Mutations in a minibinder against the TctC receptor

The binder covers a strand of the target, the loops around it, a neighbouring strand and part of a helix, a surface that mixes nonpolar side chains with charged ones. The target is TctC, the receptor component of a tripartite-type tricarboxylate transporter from Acetobacteraceae. All structures and outcomes here are computed, and none is measured.

Target sequence: MIARRSLFALPLLAAAPALAQERYPSRPIRFIVPFAAGAATDLRARIFAERMAQDWGQPVVVDNRGGANGFIAAEAVARARGDGYTLLFTSNTTHGSNPALFRRLPYDPIKDFEPVALLGVSTMLVVVNNNLGIRSIGDLIAYGRANPGKLSFGSGSQSSRMAGEMFKSMAGIDMENVSYRANPQAITDVISGTLPLMFCDTTTAIPQVREGRVRALAVTAGARISAMPDLPTVAEAGNLPGYELGTWTAVYATAGTPREIVDQLNAKLREILALPAVTERLRADATEPLTGSSDHLRDFTLAEIEKWTRVARQAGIQPE

Starting binder, 64 residues: MSDETWEEFDSLAEQLRAAKKAGNEEEAKRVLEEMMELKKEAAEKEDPENVANVFKEFLAFYAR

Modelled complex:
């Protein structure tokens, strides 16, 4: 009977070098932000960066790469190493509306990125001139139906324009967009009565509503916001089920970033988002701390691109 | 910041971390001097407000 000598040499995988090298993070993290210092997304990035640096013992540095509708920042992250040290801290501009509004992008919002975390959803306000006798979304719809060709709305951003176009389409009213360089210029015209209404970011609108210079009718979010709990949604006040258009903040990593790094980033960002001090700062800016897993942000991104594309098509907006 | 400036910054940041961990004050001082020169050069070519903010935020971290 032949005794087989079997040497079970387990391969020594190179586990030992991992002991010597790197825990994530082991060096500075770059938050690339597609907007200028002081913009809403920049301010939010700095809140998270400061706390992440404190908790992880590595610098987290905000690097503003503005311009070109966020193309410069998004492309920079798309082309970075997928190692978790270069991250896009962005808004719906780069990963929601740009794919719907531009025929060609220098980045693929899906293929070039690993979603990390959704970090909040903001609303816009429907504001009207005080002297129109319009006190509700219902009044606005009734006015628009009774007065075809008489309404216009101002927009100083892609989001403001699309909120108005979605409302126009869903309510079935005749309402022309008037483009402005920015929402502060448009709201000045709502105050004076040159412009009857607009769909305005909360940073611009809230001070004017509080001073009584314009009337807020509704929020464009899918739910009421804690900053203005007495304002209905457009959906509820207009009987427009499914109306929802807002802005959002999210973090993306470069495609190929290891899942373990993405999960660590997601967990840390959501932990910070849940801190009462952070939640309070976001809610003071009318931002709800809506979040989820990295997979949730993937699904959210796809649904948002589809929504923006649908709204643009219904409005007859051709991609540039 | 350009990717080139960032690569130089990241290398200097690692050197500073290592020098501070080792208690090597002379090396930390040398690295900080190189970082200030990089900041000056970058501000002449790039967005000076952004450059200033990047370096300020980084240095404030190590001032603790």
């Amino acid at each position: 009977m032949i005794a087989r000598r079997s040497l079970f040499a387990l391969p020594l995988l190179a586990a030992a070098p991992a002991l010597a090298q790197e825990r994530y993070p082991s060096r500075p993290i770059r938050f690339i932000v597609p907007f200028a210092a002081g913009a809403a997304t920049d301010l939010r990035a700095r809140i998270f960066a400061e706390r992440m640096a404190q908790d992880w013992g590595q610098p987290v540095v905000v690097d503003n790469r503005g311009g070109a509708n966020g193309f410069i920042a998004a492309e920079a992250v798309a082309r970075a190493r997928g190692d978790g040290y270069t991250l896009l801290f962005t808004s719906n501009t780069t990963h929601g509306s740009n794919p719907a509004l531009f025929r060609r992008l220098p980045y693929d919002p899906i293929k070039d990125f690993e979603p990390v975390a959704l970090l909040g959803v903001s609303t816009m306000l429907v504001v009207v001139n005080n002297n129109l006798g319009i006190r509700s979304i219902g009044d606005l719809i009734a006015y628009g139906r009774a007065n075809p060709g008489k309404l216009s709305f101002g927009s100083g951003s892609q989001s403001s324009r699309m909120a108005g176009e979605m409302f126009k389409s869903m309510a079935g009213i005749d309402m022309e967009n008037v483009s402005y360089r920015a929402n502060p210029q448009a709201i000045t015209d709502v105050i004076s009565g040159t412009l009857p209404l607009m769909f305005c970011d909360t940073t611009t609108a809230i001070p004017q509503v509080r001073e009584g210079r314009v009337r807020a009718l509704a929020v464009t979010a899918g739910a009421r916001i804690s900053a203005m709990p007495d304002l209905p949604t457009v959906a509820e006040a207009g009987n427009l089920p499914g109306y929802e258009l807002g802005t959002w903040t999210a973090v993306y990593a470069t495609a190929g970033t290891p899942r373990e790094i993405v999960d660590q980033l997601n967990a840390k960002l959501r932990e910070i988002l849940a801190l009462p001090a952070v939640t309070e700062r976001l809610r003071a800016d009318a931002t709800e701390p809506l979040t989820g897993s990295s997979d949730h942000l993937r699904d959210f991104t796809l649904a948002e691109i589809e929504k923006w594309t649908r709204v643009a098509r219904q409005a007859g907006i051709q991609p540039e | 910041m350009s990717d080139e400036t960032w690569e130089e910054f990241d290398s200097l940041a690692e050197q500073l971390r290592a020098a501070k961990k080792a208690g090597n004050e002379e090396e930390a001082k040398r690295v900080l001097e190189e970082m200030m020169e990089l900041k000056k050069e970058a501000a002449e070519k790039e967005d000076p407000e952004n450059v200033a903010n990047v370096f300020k935020e980084f240095l404030a971290f190590y001032a603790r």

Helix 3 of the binder lies along the target strand V60 to N64 and reaches the preceding loop at P59 and the helix bearing R46 and A53. Binder helix 1 covers target R27, P28 and R30 and also meets V61 and R65. Each design is made from the parent sequence, meaning the best so far, and is compared with it.

1. F61L changes a helix 3 residue whose ring rests against target A53, G57, Q58 and P59. Computed binding goes down, and the parent sequence stays. The leucine holds only P59 and the binder shifts. Binder E57 gains contact with target V61, but D10, V54 and F58 lose their respective target partners R27, D63 and P59. In this setting the smaller side chain seems to cover the patch less well.

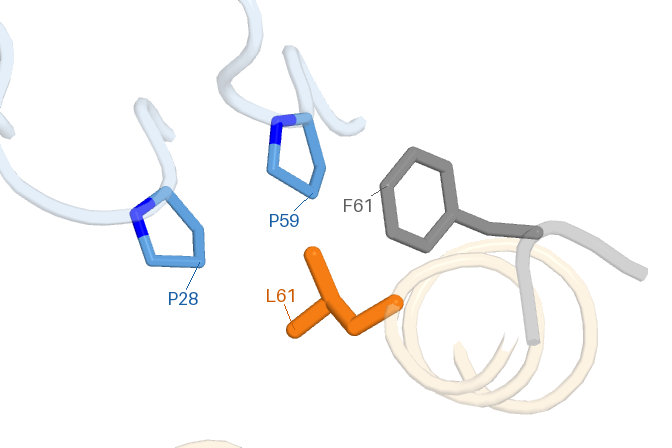
F61L near target P28 and P59, with the old binder laid onto the new pose, the old side chain gray, the new one orange and target residues blue. Only one of the repeated predictions is pictured each time, with dashes for its possible hydrogen bonds; only those that persist from model to model count as bonds in the text.

2. R17Y replaces a helix 1 arginine that only grazes target S26 and Q58. The design ranks about level with the parent sequence and is not kept. The tyrosine settles against target P59. Aromatic rings often pair well with proline, but this contact brings no evident net gain here.

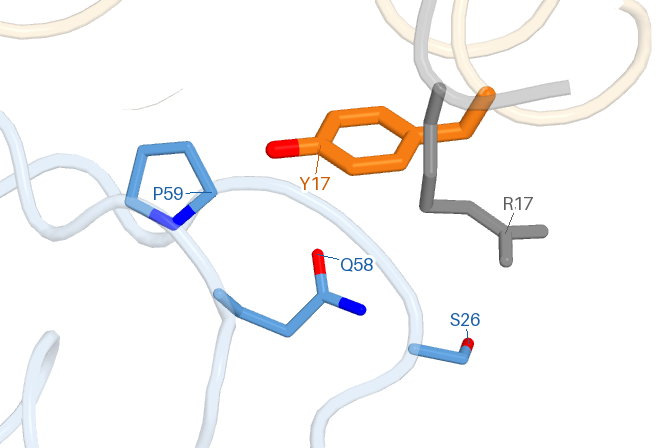
R17Y with target S26, Q58 and P59.

3. F61M puts a flexible side chain in place of the ring that meets target A53, G57, Q58 and P59. Predicted binding is essentially unchanged, so F61 stays. Methionine reaches all of these except Q58. Binder E57 gains target V61, while V54 and F58 lose their contacts. The reach of methionine may let it stand in for most of the ring.

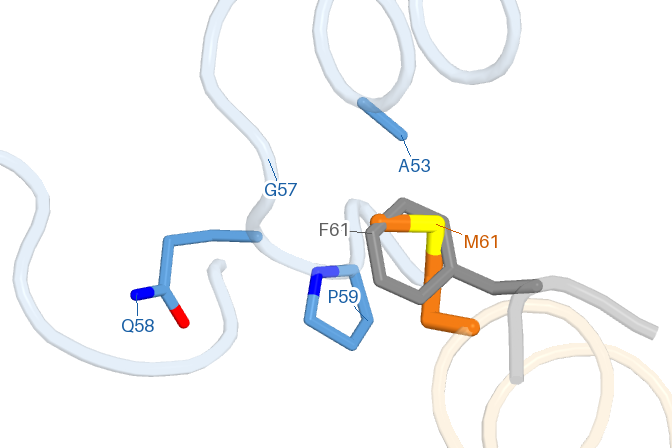
F61M with target A53, G57, Q58 and P59.

4. N50H alters the helix 3 asparagine that lies against target D63 and N64, hydrogen bonding to D63 and to the backbone of N64. The modelled interface deteriorates sharply, and the mutation is dropped. The binder can no longer be placed reliably, so its new contacts are unknown. A small amide can donate and accept hydrogen bonds at once, and the bulkier histidine probably cannot match its geometry at the end of the strand.

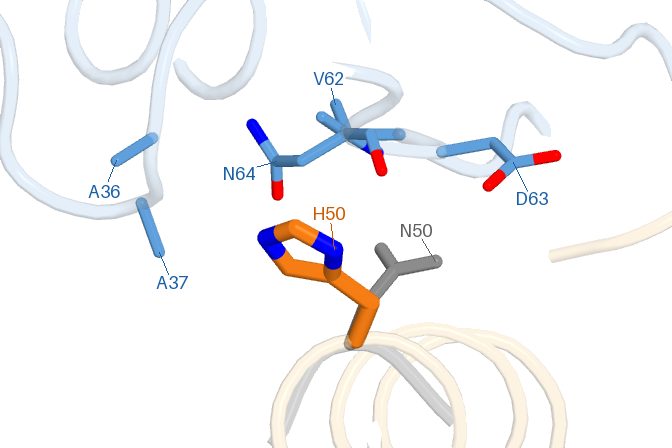
N50H laid onto the parent sequence's pose, with target A36, A37, V62, D63 and N64.

5. E8Q+E57D changes E8 in helix 1, which has no consistent target contact, and E57 in helix 3, which forms a salt bridge with target R46 and a hydrogen bond to the backbone of V62. Computed binding holds about steady, and neither mutation is carried forward. Q8 still has no regular partner. D57 keeps the salt bridge and touches target V61, without the backbone bond. A shorter acid appears sufficient to pair with R46.

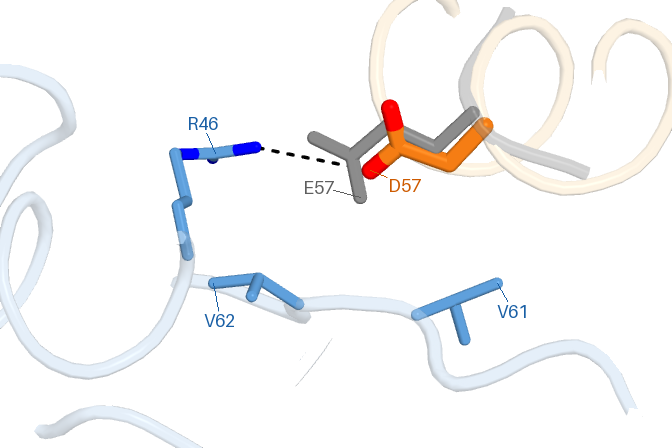
E57D with target R46, V61 and V62.

6. N50H+V54Y enlarges two helix 3 residues: N50, hydrogen bonded to target D63 and N64, and V54, which leans on D63. This design ranks far lower and is set aside. No dependable pose emerges. Since N50H alone causes a large predicted loss, the effect of the tyrosine cannot be judged, except that it does not rescue the histidine.

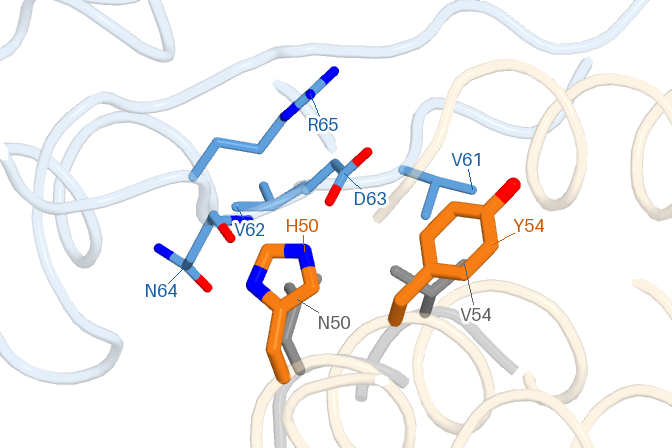
N50H+V54Y laid onto the parent sequence's pose, with target V61, V62, D63, N64 and R65.

7. D3S+E57K removes the helix 1 acid that pairs with target R30 and R65, and reverses the charge of the helix 3 acid that pairs with R46. The pair is predicted to weaken binding greatly, and the parent sequence stands. The binder's position becomes uncertain. Lost salt bridges and a lysine facing an arginine are plausible causes, though the share of each mutation is unresolved.

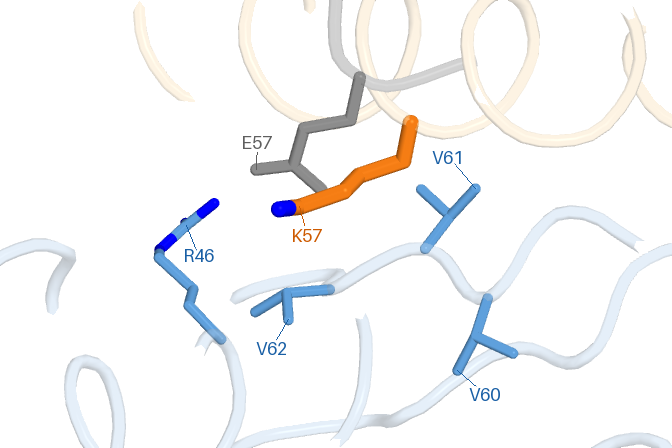
E57K laid onto the parent sequence's pose, with target R46, V60, V61 and V62.

8. E57L puts a nonpolar side chain where the glutamate engages target R46 and the V62 backbone. Computed binding falls steeply, so E57 is retained. The model finds no trustworthy placement. Leucine can make neither polar interaction, which suggests that losing this acid is very costly even without a charge reversal.

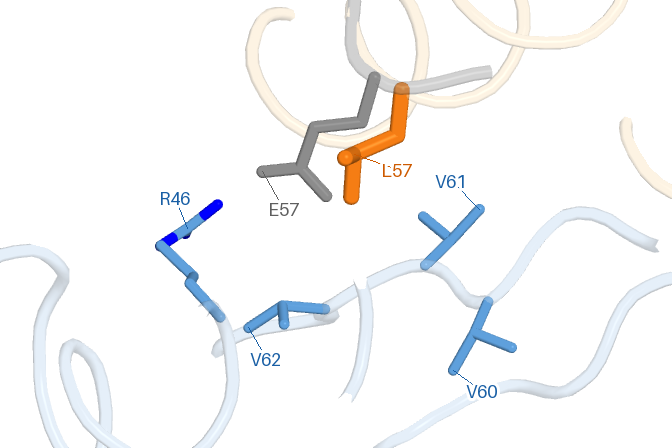
E57L laid onto the parent sequence's pose, with target R46, V60, V61 and V62.

9. W6F+E57D shrinks the helix 1 aromatic lying on target R30 and V61, and shortens the acid that meets R46 and the V62 backbone. The modelled interface improves, and this becomes the parent sequence. In a shifted pose, F6 adds target P28, while D57 keeps both polar interactions and adds V61. Binder D10 trades its salt bridge with target R27 for contact with P28. Binder E49 and F58 gain target A37 and V61 respectively, and V54 leaves D63. As E57D was neutral alongside E8Q, the smaller ring may be what lets the binder settle differently.

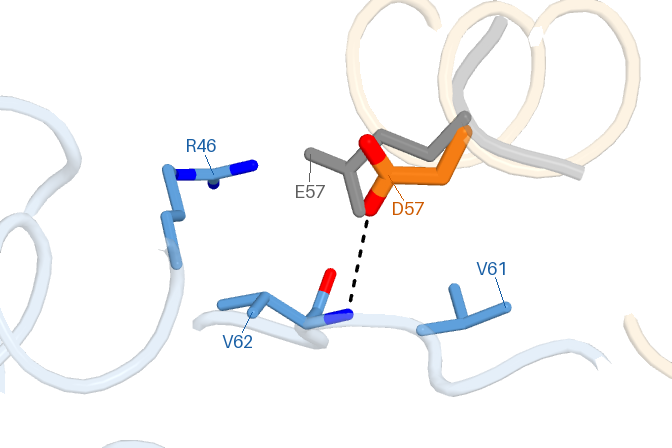
E57D with target R46, V61 and V62.

10. F6W restores tryptophan where phenylalanine touches target P28, R30 and V61, leaving D57 in place. The design ranks lower, and F6 stays. The tryptophan misses P28. Binder D10 returns from target P28 to R27 and V54 regains D63, but D3 loses its salt bridge to R30 and E49 loses A37. This isolates position 6: with D57 present, the predictions prefer phenylalanine, probably because it fits more easily beside P28.

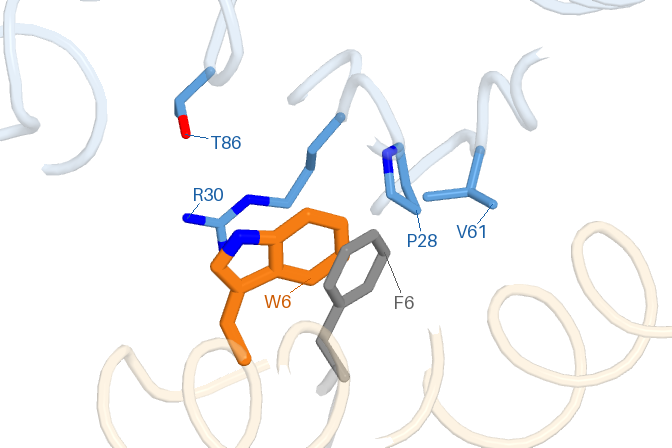
F6W with target P28, R30, V61 and T86.

11. F61L again replaces the ring on target A53, G57, Q58 and P59, now in a binder carrying F6 and D57. Computed binding goes up, and L61 joins the parent sequence. The pose shifts and leucine keeps all of those partners, although binder Y62 comes off P59. In design 1 the same mutation held only P59, so the intervening changes likely position helix 3 where a shorter side chain can fill the patch.

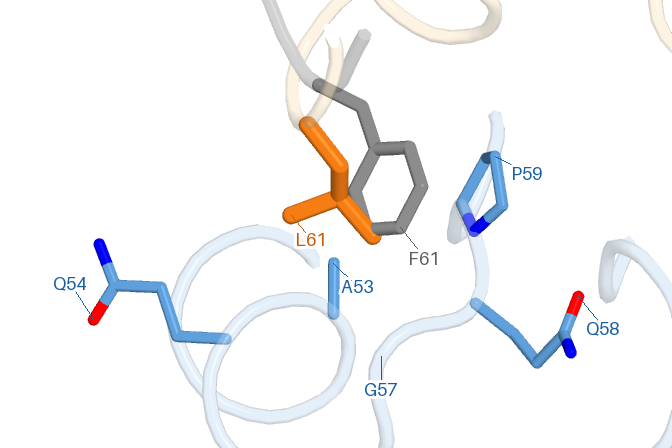
F61L with target A53, Q54, G57, Q58 and P59.

12. D57S takes away the acid that pairs with target R46, touches V61 and bonds to the V62 backbone. The modelled interface deteriorates severely, and the serine is discarded. S57 retains only V61, while binder Y62 returns to target P59. Together with the leucine and lysine variants, this points to a need for the carboxylate, which a small neutral hydroxyl cannot meet.

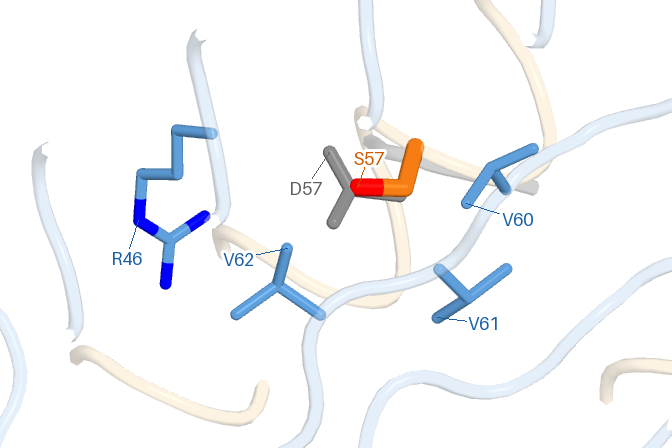
D57S with target R46, V60, V61 and V62.

13. R17Y replaces an arginine that by now hydrogen bonds to target Q58 and the backbone of G57. The mutation is predicted to strengthen binding and is carried forward. Tyrosine gives up those bonds and lies against target P59, as it did to no advantage in design 2. Perhaps the proline has more surface to offer with L61 present and Y62 withdrawn, but the contacts alone do not settle this.

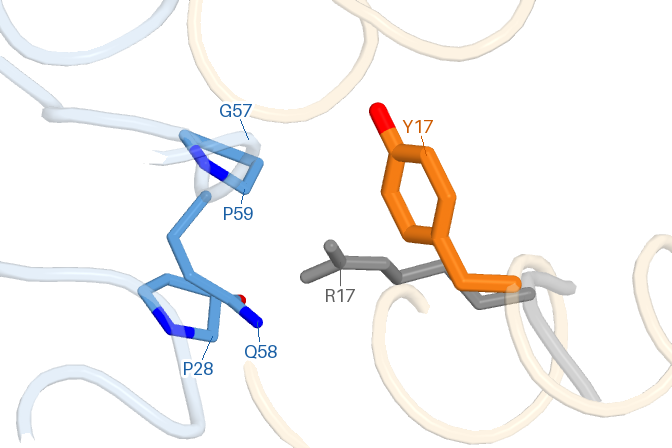
R17Y with target P28, G57, Q58 and P59.

14. S2E adds an acid in the binder's N-terminal loop, where serine just brushes target R30 and R65. The ranking hardly moves, and S2 stays. The glutamate makes only marginal contact with R30 and forms no salt bridge, possibly because the chain end is too mobile to hold it in place.

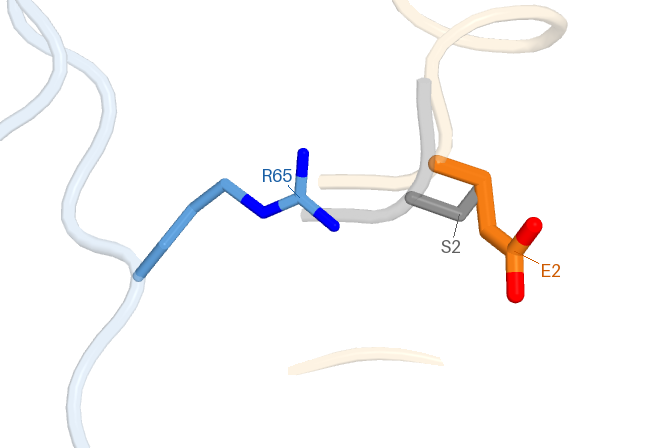
S2E with target R65.

The best overall is design 13, which carries W6F+R17Y+E57D+F61L. It ranks far higher than the starting binder, and its interface is predicted with confidence.

Final sequence: MSDETFEEFDSLAEQLYAAKKAGNEEEAKRVLEEMMELKKEAAEKEDPENVANVFKDFLALYAR

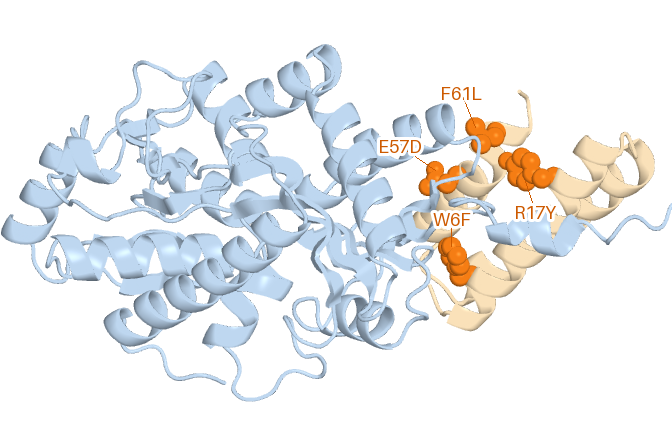
The final complex, with the target pale blue, the binder pale orange and the side chains of W6F+R17Y+E57D+F61L as orange spheres.

The predictions favor a binder with two polar anchors on helix 3. Position 57 needs an acid facing target R46 and the V62 backbone, and either aspartate or glutamate serves. Position 50 favors asparagine over histidine for bonding to target D63 and the N64 backbone. In helix 1, D3 pairs with target R30 and R65, though its contribution is never tested alone.

Beside these anchors, the predictions favor nonpolar side chains of fitting size: phenylalanine at binder position 6 over target R30 and V61, leucine at 61 against A53 and the G57 to P59 loop, and tyrosine at 17 on P59. Binder V54 and F58 complete the cover of target V61. L61 and Y17 help only after other mutations are in place, so such packing changes merit a second try once the pose moves. The choices to avoid are a neutral or positive residue at 57, histidine at 50 and, with D57 present, tryptophan at 6. An extra acid at position 2 offers no predicted gain.